User: A leucine in the target's Cys-X-X-Cys-His motif faces a small helical binder. The target is a C-type cytochrome from Gammaproteobacteria.

Target sequence: MKRYVFLCLMSVTVAQAGTIDSGEEPYERCALCHGLFGVSAHPKFPNLAGQNALYLTAQIEAFINGNRVNDGGQMRNIVTEISATEIEQVVAWFSAQEPAAAVEIDNSDGAKLFDEAGCAQCHVENLAEDEMVPLLHAQHKDYLAKQMRDYRDGNRLGETPDHIESLLKRWTDSEIEAVAMHLASQARSQ

Starting binder: MEVPEEEVEEYISLGEAALREMRERGIDDERIFNRIMKMIAKLLGRTPEQIARQLEEVLEELR

Modelled complex:
């Protein structure tokens, strides 16, 4: 057994570096921006608490492989420190957390736009676990507005139905803000 | 990737909020604190010692 260990000197070095922080949980590396329990203190960084696990996995992988780049570089820098094995642990941690509290201020024009656009057909509170549809309620308004603008303007690409992509291209900044404000005010149940 | 200068205060404020959350939850783990410091330093292109000085006022309030 010792003979095979010496044949893999580079592997031993990597393994030792990976175990130096043996008490470290991988989700702790996300805590600055997203909160230790997935409730972010800054509105440009999304809440992750209670988010769809398949969606979280897909987004982390999209940052890793360069398919999502609308983060200003922060997520791409962080994901170089997350191994494929650690992604599952990070996702399990945040998806299991209690969702953030909703803000108190609603926007009735945003509610109307969200409903009339048909967004609620897919973005339901209790979506099936095998769907990669993000939960939008009680998310930071500024984050939501930025994502809608980024999809509209081509700075974020992804699996968005063609009719939603076409609709976002027609929305003004004020309409996007109203929808984001509405969604941020909607509480998530357990 | 370096953070624009005007965003420096945002990352410092995030560090303050993280430390406050740790105190509110009774988390007294120096390793978690050091990871938060290292992350801020990485994002701002600074050393952990420089970040510790900028957060010193918050650390004093949390005592």
């Amino acid at each position: 057994m010792k003979r095979y260990v010496f044949l893999c000197l580079m592997s031993v070095t990597v393994a030792q570096a990976g175990t130096i922080d043996s008490g470290e949980e991988p989700y702790e590396r996300c805590a600055l921006c997203h909160g230790l329990f997935g409730v972010s203190a800054h509105p440009k960084f999304p809440n992750l608490a209670g988010q769809n696990a398949l969606y979280l996995t897909a987004q982390i992988e999209a940052f890793i492989n360069g398919n999502r780049v609308n983060d200003g570089g922060q997520m791409r820098n962080i994901v170089t420190e997350i191994s494929a094995t650690e992604i599952e642990q990070v996702v399990a941690w945040f998806s299991a957390q209690e969702p953030a509290a909703a803000v108190e201020i609603d926007n009735s024009d945003g509610a109307k736009l969200f409903d009339e656009a048909g967004c609620a057909q897919c973005h339901v509170e209790n979506l099936a676990e095998d769907e990669m549809v993000p939960l939008l309620h009680a998310q930071h308004k500024d984050y939501l507005a930025k994502q809608m603008r980024d999809y509209r303007d081509g700075n974020r690409l992804g699996e968005t139905p063609d009719h939603i992509e076409s609709l976002l291209k027609r929305w003004t900044d004020s309409e996007i803000e109203a929808v984001a404000m509405h969604l941020a005010s909607q509480a998530r149940s357990q | 990737m370096e953070v624009p200068e005007e965003e420096v205060e945002e990352y410092i404020s995030l560090g303050e909020a993280a430390l406050r959350e740790m105190r509110e939850r009774g988390i007294d783990d120096e390793r978690i604190f050091n990871r938060i410091m290292k992350m801020i330093a990485k994002l701002l292109g600074r050393t952990p010692e420089q970040i510790a000085r900028q957060l010193e006022e918050v650390l004093e309030e949390l005592r």

How do they fit together?

Expert: All structures and binding outcomes here are computational estimates, and none has been measured. That leucine, target Leu32, touches Leu14 on the binder's first helix and Met39 and Ile40 on its second. Around it lie the target's Leu36–Phe37 loop, Lys44, and the acidic Glu24, Glu28 and Glu81. Each candidate is compared with the reference, the best binder so far.

User: What happens with phenylalanine in place of Arg25 and valine in place of Met39?

Expert: Computed binding is essentially unchanged, so the reference stays. On the first helix, Phe25 keeps target Phe37 and adds Leu36. The shorter Val39 still touches target Leu32 but loses Ile78. The binder shifts, and gains and losses may cancel.

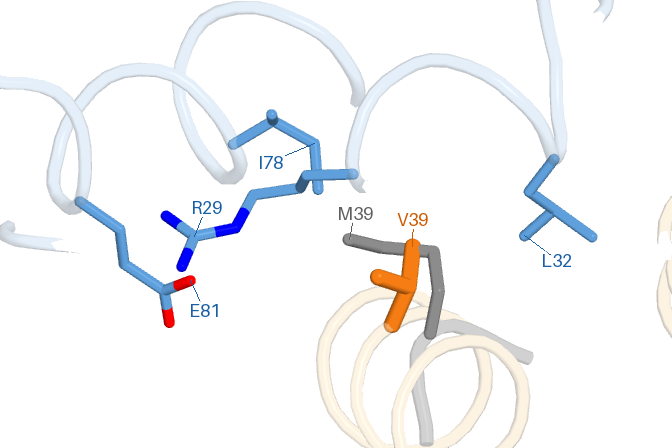
Valine (orange) in place of Met39 (gray), with target Arg29, Leu32, Ile78 and Glu81 (blue). Each close-up shows one of several predicted models, with close polar atoms joined by dashes; the text goes by what most predictions agree on, which may be fewer bonds.

User: And phenylalanine in place of Glu21?

Expert: Predicted affinity is lower. Glu21, on the first helix, hydrogen-bonds to the backbone of target Leu36, which phenylalanine's ring cannot do. The candidate has no reliably predicted placement, so that explanation is tentative.

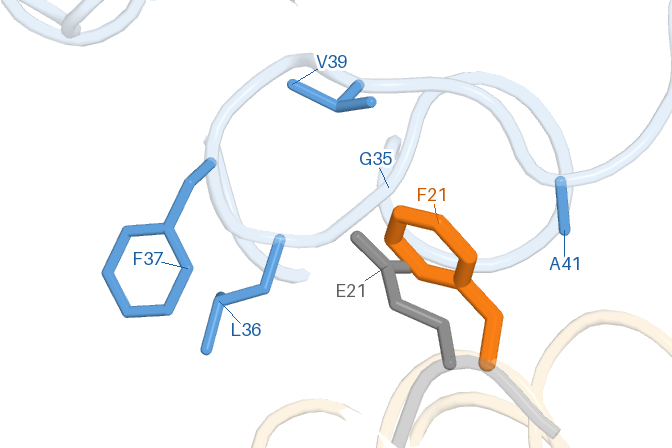
Phenylalanine in place of Glu21, with target Leu36 and Phe37.

User: Glycine in place of Ala17, with phenylalanine in place of Met39?

Expert: The pair is expected to hurt. Ala17 only grazes target Ala41, while Met39 lies against target Leu32 and Ile78. Glycine may loosen the first helix, or the rigid ring may fit poorly, but the docking is too uncertain to tell.

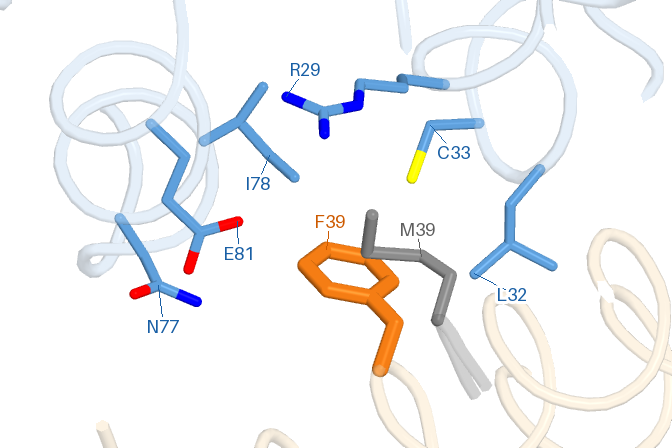
Phenylalanine in place of Met39, with target Leu32 and Ile78.

User: What about arginine in place of Met39?

Expert: Computed binding goes up, and this becomes the reference. Arginine's long stem keeps methionine's contacts with target Leu32 and Ile78, while its charged tip forms a salt bridge with target Glu81. That probably outweighs binder Arg35 losing its bridge to target Glu24.

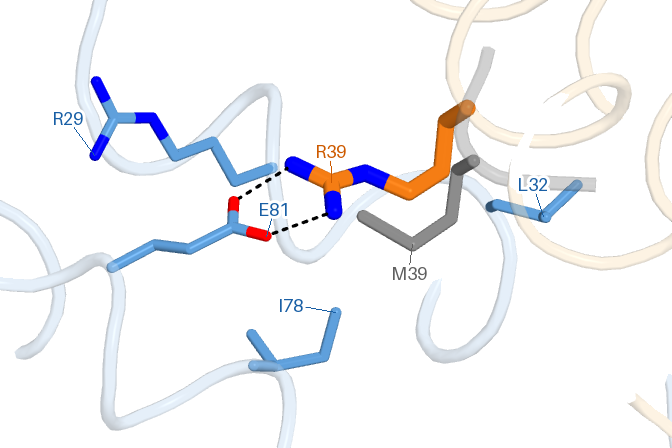
Arginine in place of Met39, with target Leu32, Ile78 and Glu81.

User: Glutamate in place of Arg25 and aspartate in place of Arg35?

Expert: This is computed to be unfavorable. Glu25 still touches target Phe37 and adds Leu36. On the second helix, Asp35 gives up arginine's contact with target Glu24 and salt bridge to Glu28, merely brushing Ser22. An acid plausibly suits this acidic patch poorly, though either substitution could contribute.

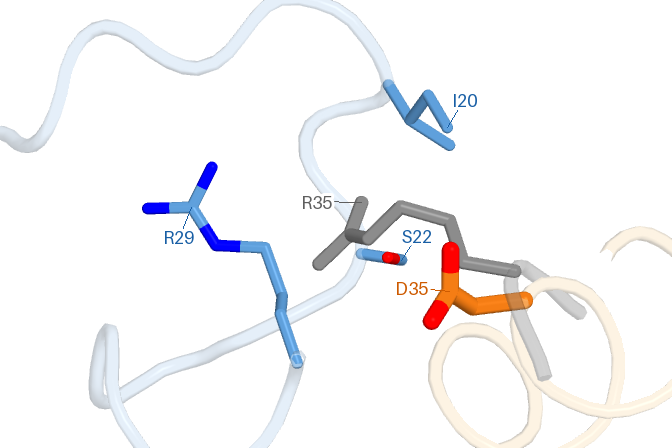
Aspartate in place of Arg35, with target Ile20, Ser22 and Arg29, the old binder overlaid on the new pose.

User: How does tyrosine in place of Arg35 fare?

Expert: Predicted affinity is lower. The ring rests against target Arg29, leaving Glu24 and Glu28. As the only substitution here, it suggests that new packing cannot repay the lost salt bridge.

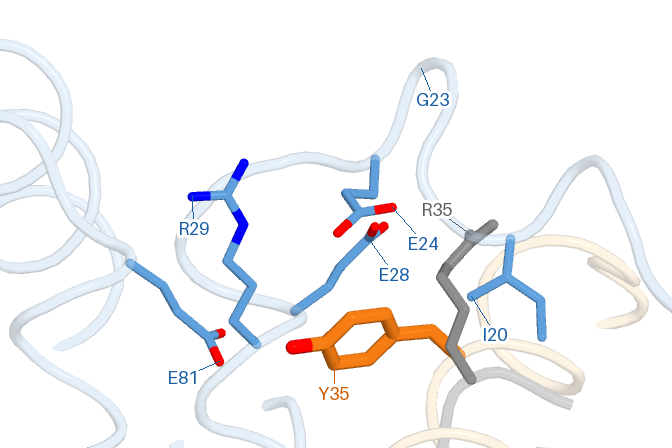
Tyrosine in place of Arg35, with target Glu24, Glu28 and Arg29.

User: Aspartate in place of Glu7, plus glutamine in place of Glu21?

Expert: Computed binding goes down. The shorter Asp7, early in the first helix, loses the salt bridge to target Lys44. Glu21 only skims the target loop in this reference, whereas Gln21 hydrogen-bonds to the backbone of Leu36 and Val39 and touches Phe37. Those gains apparently fall short, with binder Tyr11, Leu14 and Arg39 also losing packing.

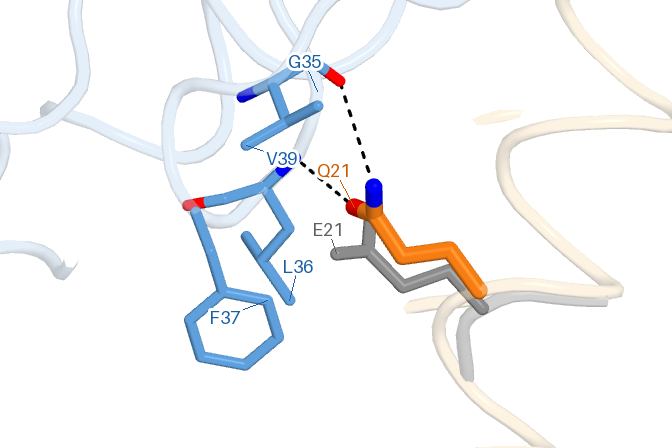
Glutamine in place of Glu21, with target Leu36, Phe37 and Val39.

User: Phenylalanine in place of Arg31 and histidine in place of Arg35?

Expert: Predicted affinity is far lower. On the second helix, Phe31 meets target Ser22 and Gly23, where arginine had no lasting contact. His35 touches target Arg29 and hydrogen-bonds to its backbone, but the Glu28 salt bridge is gone again. The binder also shifts, pulling its Ile27 off target Phe37 and its Ile32 off Glu28, which may deepen the loss.

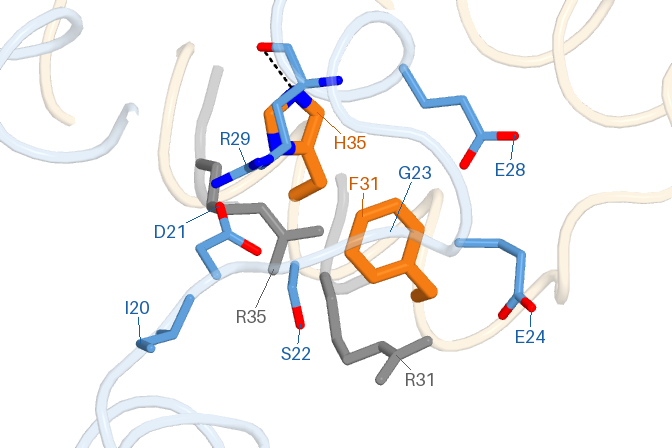
Phenylalanine in place of Arg31 and histidine in place of Arg35, with target Ser22, Gly23, Glu28 and Arg29.

User: Isoleucine in place of Arg39, with arginine in place of Leu43?

Expert: Together they are expected to hurt. Ile39 touches target Arg29 and Leu32 but loses Ile78 and the Glu81 salt bridge. A turn further along, position 43 trades a faint contact with target Leu32 for one with Asn77. In this shifted pose, the new arginine does not take over the missing bridge.

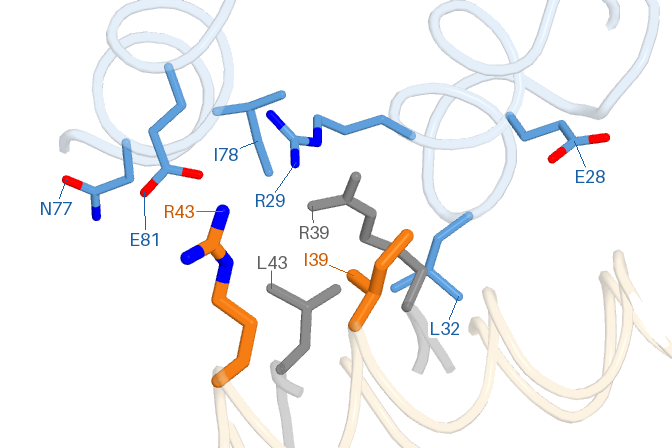
Isoleucine in place of Arg39 and arginine in place of Leu43, with target Leu32, Asn77, Ile78 and Glu81.

User: Glutamine in place of Met22 and isoleucine in place of Arg31?

Expert: Computed binding goes down. Neither original residue holds the target steadily. Gln22, on the first helix, grazes target Ala31 and Leu36, while Ile31 meets target Thr19 and Asp21. The cost may come from the accompanying shift, which separates binder Glu7 from target Lys44 and binder Arg25 from target Phe37.

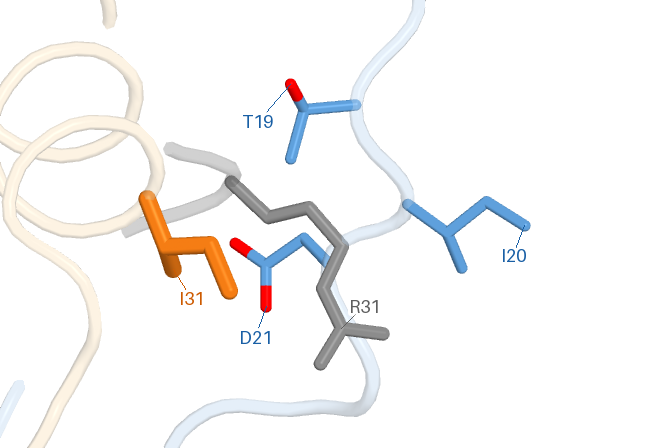
Isoleucine in place of Arg31, with target Thr19, Ile20 and Asp21, the old binder overlaid on the new pose.

User: Tryptophan in place of both Ala17 and Ile40?

Expert: The combination is computed to be unfavorable. Trp17 presses on target Ala41, which alanine only brushed, and Trp40 keeps isoleucine's contact with target Leu32. Their bulk may displace the binder: its Arg39 leaves target Ile78, and its Lys42 loses a salt bridge to target Glu81.

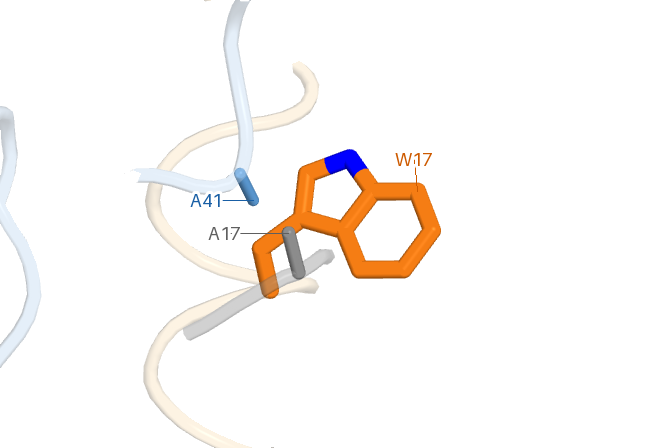
Tryptophan in place of Ala17, with target Ala41.

User: Leucine in place of Ala18, with arginine in place of Leu43?

Expert: Predicted affinity is higher, making this the reference. Ala18, on the first helix, had no steady partner, but leucine reaches the nonpolar target residues Ala31, Leu32 and Leu36. Arg43 drops its predecessor's faint Leu32 contact and finds no lasting replacement. Hydrophobic packing is a plausible explanation, although neither substitution appears alone.

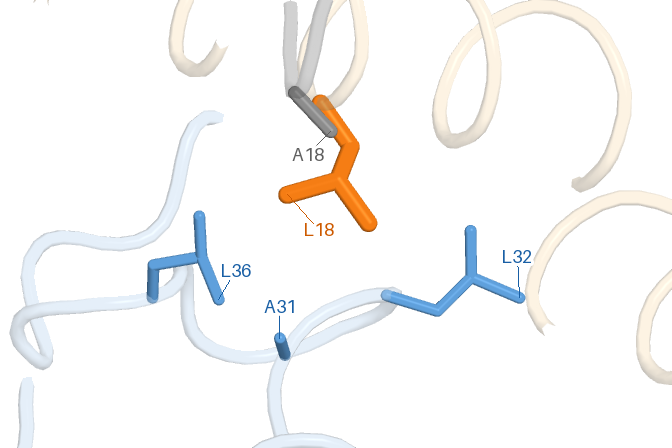
Leucine in place of Ala18, with target Ala31, Leu32 and Leu36.

User: Leucine in place of Gly15 and glutamine in place of Ile40?

Expert: These are expected to help, and both join the reference. Leu15 nestles against target Leu32, which glycine scarcely reached, and leucine generally suits a helix better. Gln40 preserves isoleucine's Leu32 contact. The pose shifts, bringing binder Arg43 against target Ile78 and into a hydrogen bond with the target's Arg29 backbone. The credit cannot be divided between the substitutions.

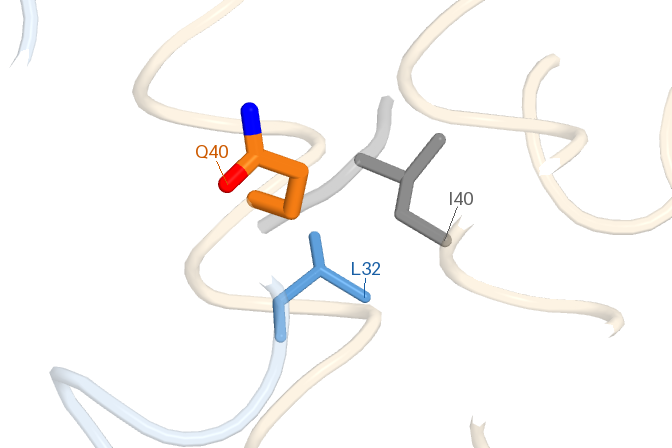
Glutamine in place of Ile40, with target Leu32.

User: Arginine in place of the binder's Glu24, and aspartate in place of Asn34?

Expert: Computed binding stays about level, and the reference stands. These positions, one on each helix, make no stable target contact before or after, which probably explains why their charges matter little.

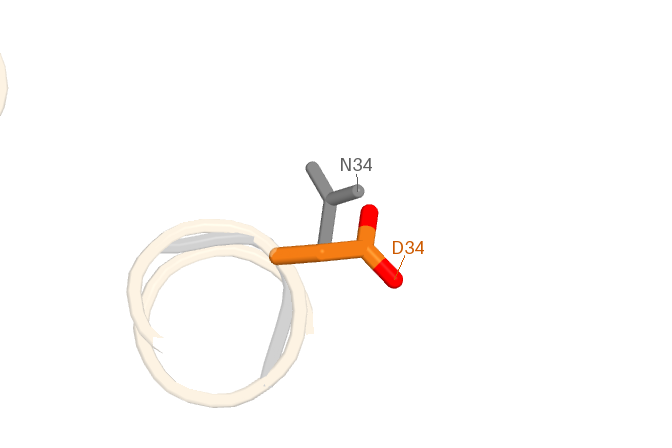
Aspartate in place of Asn34, with no target residue close enough to draw.

User: Phenylalanine in place of Ser13?

Expert: Predicted affinity is much the same, so serine stays. The ring reaches from the first helix to target His42, where serine had no steady contact, and the binder shifts. The contacts do not explain why this added packing brings no gain.

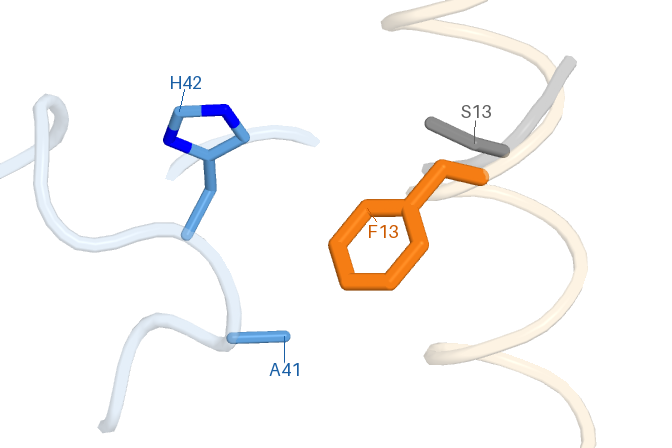
Phenylalanine in place of Ser13, with target Ala41 and His42.

User: Which binder comes out best?

Expert: The one carrying Leu15, Leu18, Arg39, Gln40 and Arg43. Its interface is confidently modelled, and its predicted affinity is far higher than the starting binder's.

Final binder: MEVPEEEVEEYISLLEALLREMRERGIDDERIFNRIMKRQAKRLGRTPEQIARQLEEVLEELR

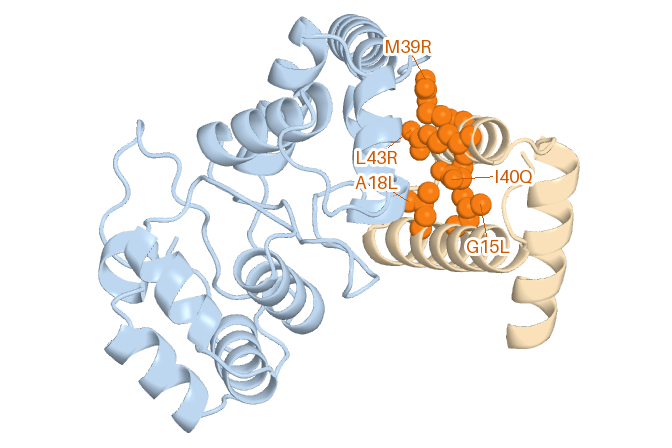
The final complex, target pale blue and binder pale orange, with side chains that differ from the start as orange spheres.

User: So what does this target want?

Expert: The predictions favor leucines at binder positions 14, 15 and 18 around target Leu32, with Gln40 alongside. On the second helix, they favor long, positive side chains. In the final model, Arg35 pairs with target Glu28, Arg39 with target Glu24 and Glu81 despite nearby Arg29, and Arg43 with target Glu81.

At the edges, binder Glu10 pairs with target Lys44, while binder Tyr11 and Glu21 hydrogen-bond to target Gln74 and the Leu36 backbone, respectively. Binder Arg25 and Ile27 cover target Phe37.

The predictions argue against replacing Arg35 and against phenylalanine at 21. Less firmly, because these come from paired substitutions, they disfavor giving up Arg39, shortening Glu7, or putting tryptophans at 17 and 40.